Student: The target is an SprT-like domain-containing protein from Flavobacteriales, possibly just one domain of it: MDQNIATYIPEAAQGQIHTLLNDKDLQITVKKDRKTRHGDYRKLKNGGHQITVNASLNPCRFLVTLLHEIAHYHAYQFYGNGIKPHGLEWKQMFQKVLVPGVSRDA

The starting binder is this nanobody: QVQLQESGGGLVQAGSSLRLACAATGSISEFRVVGWYRQAPGKQRGMVAIIFRGGLTIYADSVKGRFTISRDNAKNTVYLQMNSLKPEDTATYYCHAKKPRGGDDYGDLEDYWGQGTQVTVSS

Folding the sequences together gives this model.
Amino acid sequence: MDQNIATYIPEAAQGQIHTLLNDKDLQITVKKDRKTRHGDYRKLKNGGHQITVNASLNPCRFLVTLLHEIAHYHAYQFYGNGIKPHGLEWKQMFQKVLVPGVSRDA
Amino acid sequence: QVQLQESGGGLVQAGSSLRLACAATGSISEFRVVGWYRQAPGKQRGMVAIIFRGGLTIYADSVKGRFTISRDNAKNTVYLQMNSLKPEDTATYYCHAKKPRGGDDYGDLEDYWGQGTQVTVSS
């Protein structure tokens, strides 16, 4: 995991993010200035998982981007490989990861 | 290969607490998701609480604030602490786990279920 993830997000979110990323199979990497995307999630060949987020984002945008990618990881863990990237499964997970008042209607 | 065995169910009065345990063969660290579902007579089985390998927990709205899921990897056991029990919580409670087929992190997920333990809450 990138050692300085906490310095990129608002202080108020650091505890929640620490809990969500407490998984030795999940790597978080902060990237310099990519042109095509602010973050991504991928499954690694060795069986691990990687999230990347651009370093240049302001703290709020960094947090939202990170949560977006965290939702992909947990959607895979719950639903498996056969889901659409931004389908209902991802949306339900994103709501539960991002917003304390989780919607049951999804 | 994977076997799940629930314990801790019983008959209690409303307002009481119970702690369910789900013991697994093998290592629970291999499960992507583990949790508890329940089924009352005439109803479909529904999610009560789940915990992901990384520690994220999700609860049904009806139990939020009253139930707590946890796991102890050293004891190979997942717990459901149920406080402030209501008659509506009466059901058979099933332990459930999701694990990739074989050792491949990208494989299809397989579901494993315990036999269930009865929880009955009288008013």

How does it sit on the target?

Tutor: Every structure and outcome here is a computed prediction, not a measurement. Numbering runs sequentially along each chain, not by an antibody scheme.

The binder's V33, I50, F52 and K98 gather around the target's helical F78. In CDR2, L56 rests against target L20 and H74, I58 meets target M93 and K96, and R53 forms salt bridges with target D23 and D25. In CDR3, D105 and Y106 reach the target's stretch from K43 to G48. This design is our first reference, meaning the best so far, on which each trial builds.

Student: Trial 1 changes CDR2: R to Q at position 53, G to K at 54 and L to F at 56. Can these mutations be regarded as beneficial?

Tutor: No, they are predicted to be detrimental. The variant has no reliable pose, so its contacts are unknown. Glutamine cannot reproduce R53's salt bridges, and lysine may crowd target T19, N22 and D23, but no single mutation can be blamed.

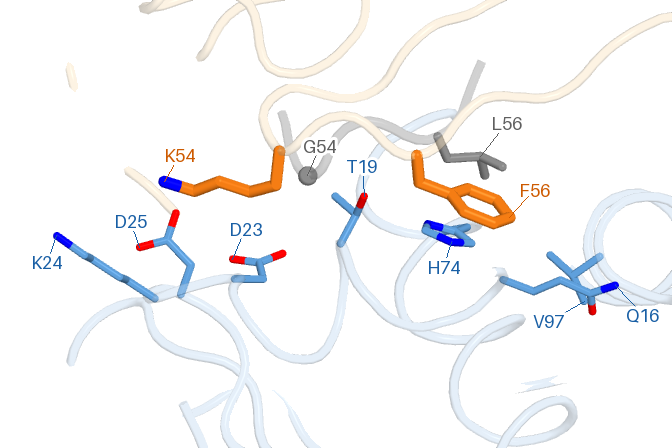
L to F at position 56 and G to K at 54 near target T19, D23 and H74, with old side chains gray, new ones orange and target residues blue. Here and below, any dashes link polar atoms that lie close in one sampled model; the text counts only contacts that most of the models share.

Student: Is the effect of D to I at position 105, in CDR3, positive, negative or null?

Tutor: Positive for predicted affinity, so I105 enters the reference. Aspartate touches target G47, while isoleucine also reaches D25 and G48 and adds a backbone hydrogen bond to H49. Binder R32 gains a salt bridge with target D25 and a hydrogen bond to Y73. The broader fit may explain the gain.

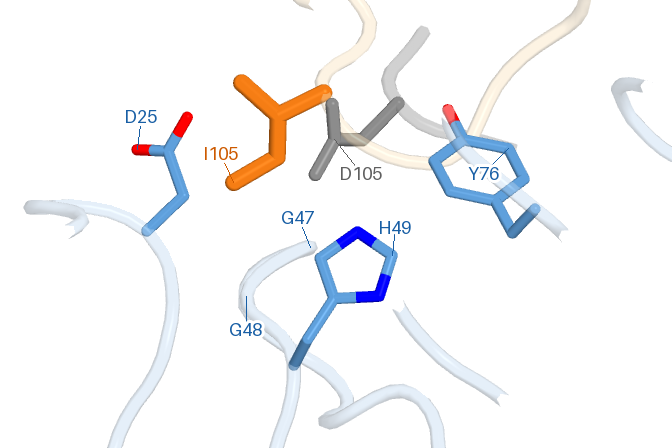
D to I at position 105, with target D25, G47, G48, H49 and Y76.

Student: Say whether binding rises with I to V at position 50 and G to N at 55 in CDR2, plus D to H at 108 in CDR3.

Tutor: It doesn't; predicted binding falls. The smaller V50 still meets target F78, and N55 only grazes target T19 and N22. H108 leans on target N81 where aspartate makes a hydrogen bond, and binder K98 loses its bond to the backbone of target F78. Those lost bonds plausibly contribute.

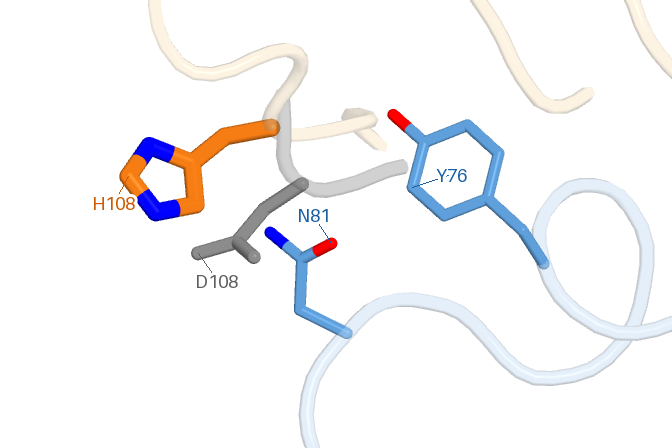
D to H at position 108, with target Y76 and N81.

Student: Tag K to M at position 98, in CDR3: better, worse or tie.

Tutor: Worse, and by a large predicted margin, with no dependable placement on the target. K98 lies against target F78 and donates a hydrogen bond to its backbone. Methionine has similar reach but neither the donor nor the charge, which suggests that lysine's amino group matters.

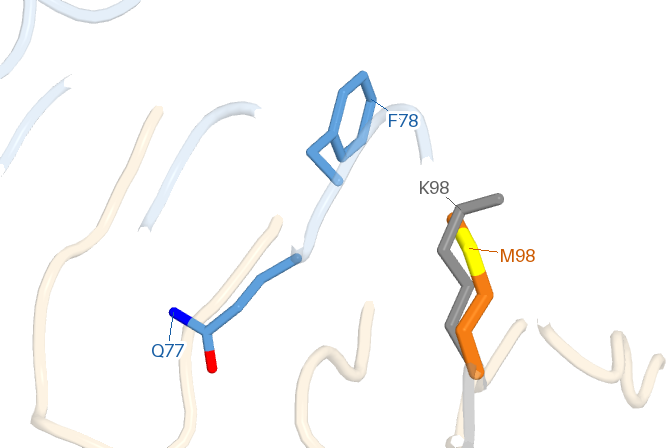
K to M at position 98, overlaid on the reference pose beside target Q77 and F78.

Student: Do L to R at position 56 and D to F at 108 benefit target engagement?

Tutor: No, the pair is predicted to be strongly detrimental, and no convincing complex emerges. Arginine would bring charge to where leucine meets target L20 and H74, while phenylalanine cannot keep D108's hydrogen bond to target N81. Either could be responsible.

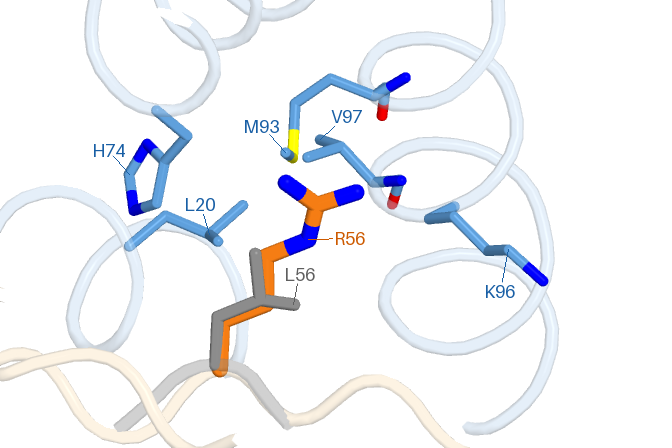
L to R at position 56, overlaid on the reference pose near target L20, H74 and V97.

Student: Is P to F at position 100, in CDR3, positive, negative or null for affinity?

Tutor: Positive in the prediction, and F100 is carried forward. Proline has no lasting target contact, whereas phenylalanine lies against target Y76. Binder Y106 now meets that tyrosine too. The added aromatic packing probably helps, though removing proline may also let the loop settle differently.

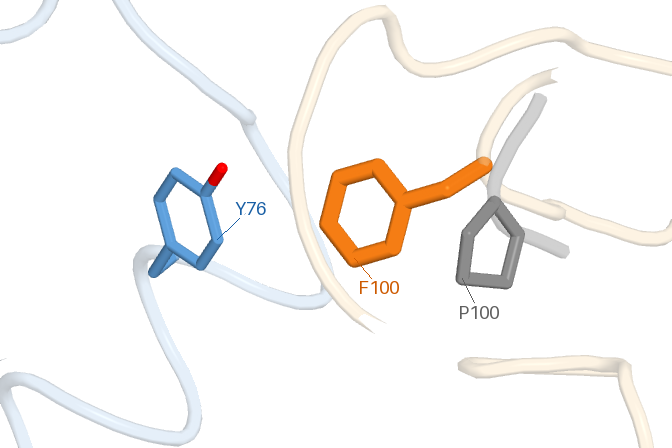
P to F at position 100, beside target Y76.

Student: Does L to F at position 56, with R to K at 101 in CDR3, raise binding?

Tutor: It does, as modelled, and both join the reference. F56 keeps leucine's contacts with target L20 and H74 and extends to K96 and V97. Neither residue at binder position 101 holds a steady contact. A ring filling this largely nonpolar patch is the likelier explanation, although the trial doesn't isolate it.

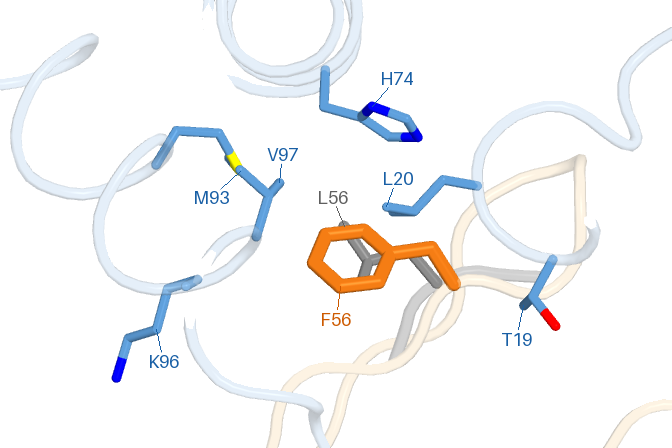
L to F at position 56, among target L20, H74, K96 and V97.

Student: Better, worse or tie for F to Y at position 56, I to R at 58 and I to L at 105?

Tutor: Far worse, by prediction, and without a trustworthy pose. Tyrosine might bury a hydroxyl near target L20 and V97, and arginine would place positive charge beside target K96. Leucine also changes the shape offered to target G47 and G48. These possibilities can't be separated.

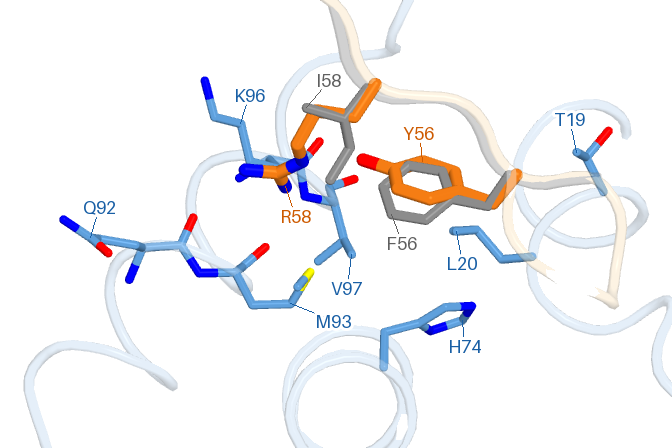
F to Y at position 56 and I to R at 58, overlaid on the reference pose near target L20, M93 and K96.

Student: Can F to W at position 56, F to L at 100 and I to W at 105 be counted as beneficial?

Tutor: No, their computed effect is detrimental. W56 adds contacts with target T19 and M93, but L100 scarcely reaches target Y76. W105 keeps only target G47, losing D25, G48 and the backbone bond to H49. The CDR3 losses may outweigh whatever the larger ring at 56 offers.

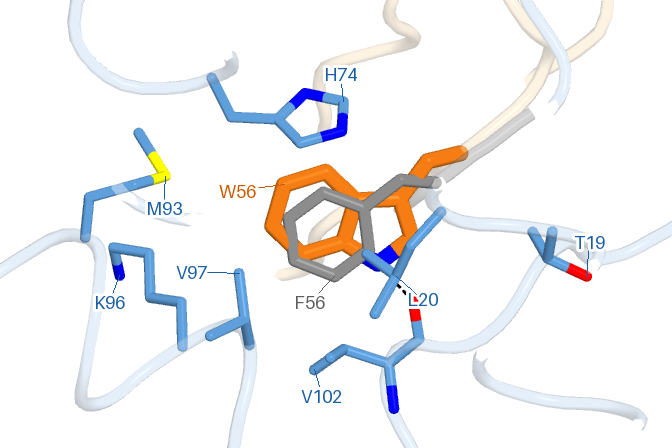
F to W at position 56, among target T19, L20, H74, M93 and V97.

Student: Is I to F at position 50, alone, positive, negative or null?

Tutor: Negative for expected affinity. Both side chains meet target F78. Elsewhere, binder R53 loses its salt bridge with target D23, while binder R32 and G54 gain hydrogen bonds. The bulkier ring may shift CDR2 unfavorably, but the mixed contacts don't settle the cause.

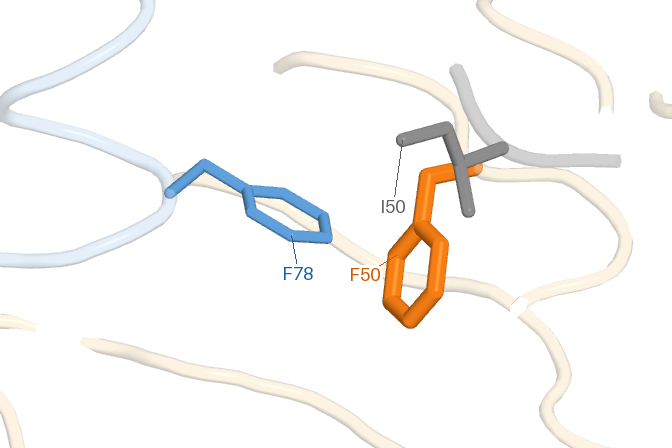
I to F at position 50, beside target F78.

Student: Say whether G to R at position 54 raises binding.

Tutor: It doesn't; it sharply lowers predicted binding and leaves the pose unresolved. G54 just brushes target T19, N22 and D23. Arginine may not fit there, or CDR2 may need a backbone shape that favors glycine. Either reading fits the earlier variant carrying K54.

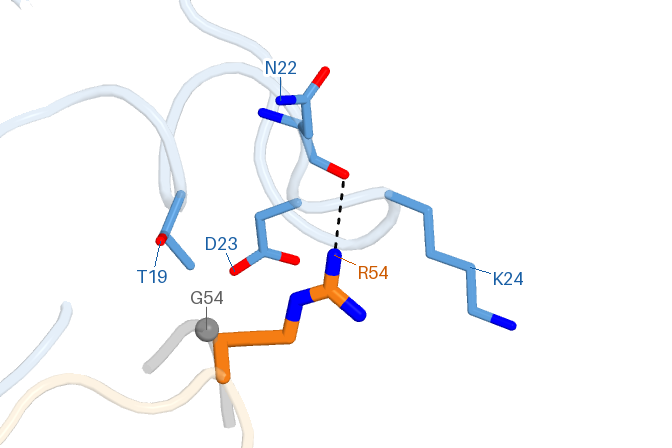
G to R at position 54, near target T19, N22, D23 and K24.

Student: Which tag suits I to F at position 50, D to S at 104 and I to D at 105: better, worse or tie?

Tutor: Better, as predicted, so all three enter the reference. F50 stays against target F78, and position 104 in CDR3 has no steady contact before or after. D105 keeps isoleucine's contacts and adds a hydrogen bond to the backbone of target G48, despite lying near the similarly charged target D25. Binder Y59 gains a backbone bond to target K96.

F50 alone fares worse, and I105 beats aspartate in the starting design, so context seems to matter. Removing the neighboring charge at 104 might make D105 easier to accommodate, but no variant isolates that.

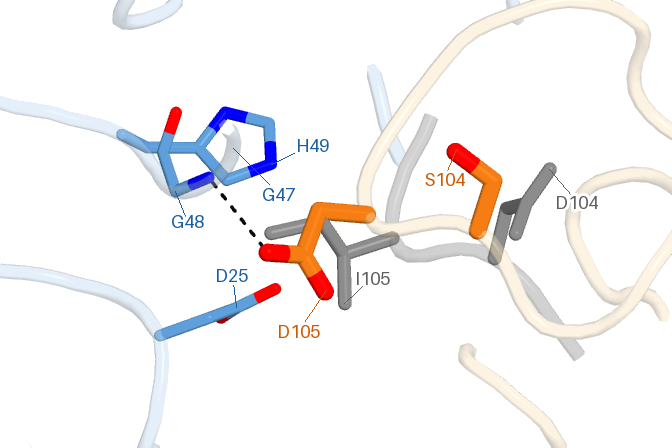
I to D at position 105 and D to S at 104, with target D25, G47, G48 and H49.

Student: Are F to I at position 50 and I to F at 58 beneficial together?

Tutor: No, they are predicted to be about inconsequential, and the reference stays. Both positions still touch target F78, and 58 still meets target M93 and K96. This hydrophobic patch seems to accept the ring and the branched side chain in either order.

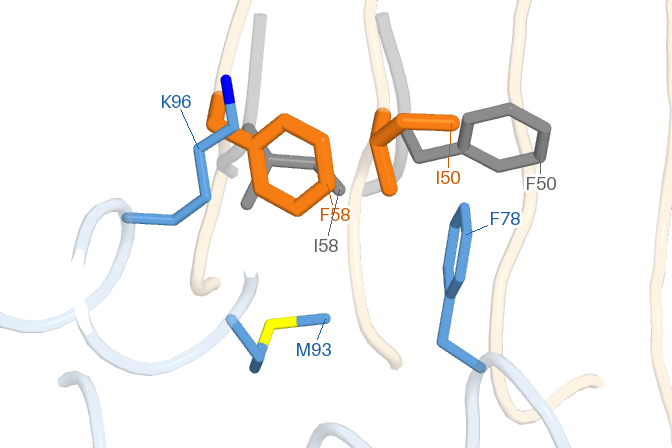
I to F at position 58 and F to I at 50, with target F78, M93 and K96.

Student: Take E to S at position 30 in CDR1, with Y to R at 106 and D to H at 111 in CDR3. Positive, negative or null?

Tutor: Positive for modelled affinity, and all three are kept. Y106 spreads across target K43, L44, G47, H49 and Y76 and bonds to the backbone of L44 and K45. R106 rests only against target Y76 and bonds to the backbone of L44 and G48, a role that suits arginine's hydrogen bond donors. Binder positions 30 and 111 have no stable contacts either way. Each mutation makes the binder's net charge more positive, so the credit may be shared.

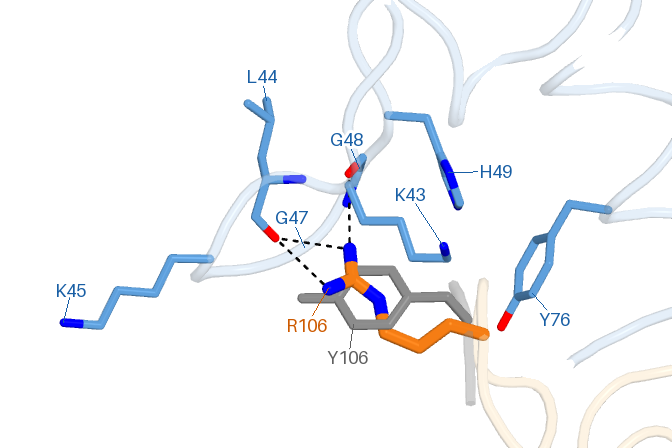
Y to R at position 106, with target L44, K45, G48 and Y76.

Student: Does G to Q at position 107, in CDR3, raise binding?

Tutor: It doesn't; computed binding drops. Glycine's backbone bonds to target Y76 and N81. Glutamine engages target Y76 more but gives up N81, and binder D105 loses contact with target D25. Adding a side chain may disturb the loop's fit.

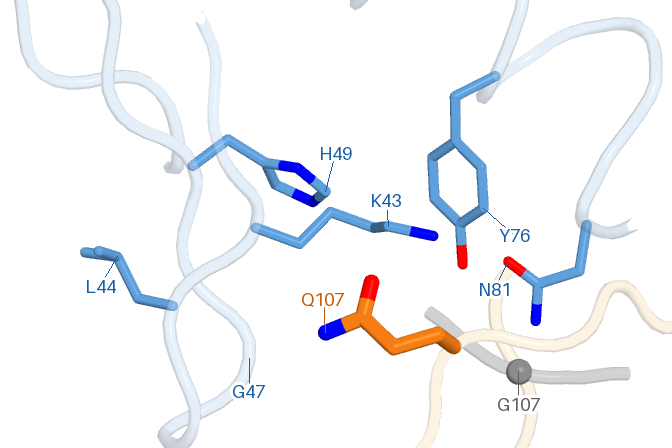
G to Q at position 107, with target H49, Y76 and N81.

Student: Tag R to K at position 53, F to Y at 100 and G to H at 107 as better, worse or tie.

Tutor: Worse in the prediction, and the pose shifts. K53 lacks arginine's salt bridges with target D23 and D25. Y100 bonds to target H49 instead of lying on Y76 and Q77. H107 trades glycine's backbone bonds for contacts with target K43, L44, G47 and G48. The new arrangement apparently fails to repay the losses.

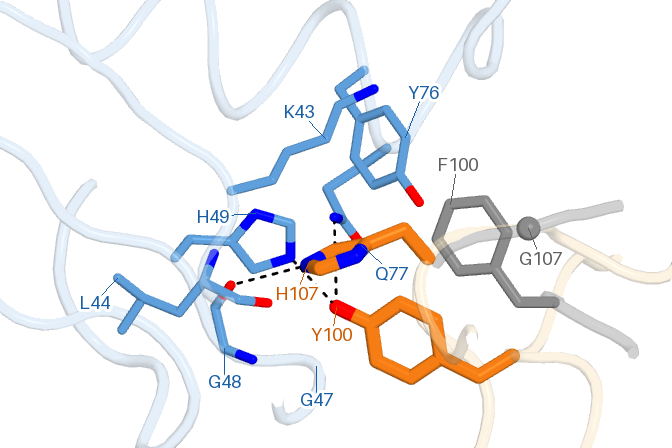
G to H at position 107 and F to Y at 100, with target L44, G48, H49 and Y76.

Student: Can F to P at position 50, F to W at 52 and Y to R at 59, all in CDR2, be regarded as beneficial?

Tutor: No, they are expected to be detrimental. P50 still touches target F78, and W52 keeps phenylalanine's contacts while bonding to the backbone of target H74. However, R59 loses the backbone bond to target K96, and binder G54 loses its bond to target N22. Proline may distort the start of CDR2, though its effect isn't isolated.

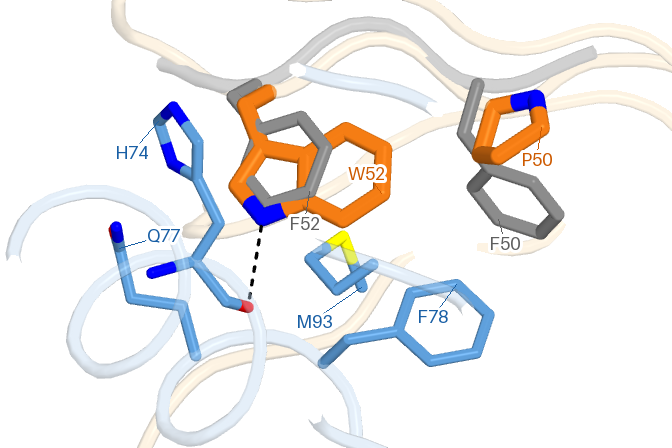
F to W at position 52 and F to P at 50, with target H74, Q77, F78 and M93.

Student: Which design is best overall?

Tutor: The reference from trial 14, predicted to bind far better than the start and modelled with a confident interface. It carries S30, F50, F56, F100, K101, S104, R106 and H111, with position 105 back to aspartate: QVQLQESGGGLVQAGSSLRLACAATGSISSFRVVGWYRQAPGKQRGMVAFIFRGGFTIYADSVKGRFTISRDNAKNTVYLQMNSLKPEDTATYYCHAKKFKGGSDRGDLEHYWGQGTQVTVSS

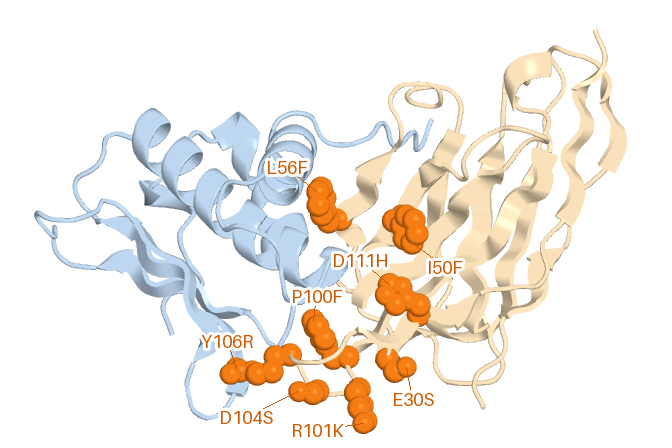
The whole final complex, with the target pale blue, the binder pale orange and side chains that differ from the start as orange spheres.

Student: What does this target want from a binder?

Tutor: The predictions favor hydrophobic cover for its helices: binder V33, F50, F52 and I58 around target F78, binder F56 against target L20, H74 and V97, and binder F100 on target Y76. The choice of ring or branched chain at binder positions 50 and 58 depends on context, as does isoleucine or aspartate at 105.

Around that core they favor well-placed basic side chains: binder R32 and R53 toward the acidic patch of target D23 and D25, binder K98 on the backbone of target F78, and binder R106 on that of target L44 and G48.

They favor keeping glycine at binder positions 54 and 107 and lysine at 98, where single mutations lower predicted binding. Less certainly, because the mutations come in groups, they disfavor arginine at 56 or 58, proline at 50, and replacing R53 or D108.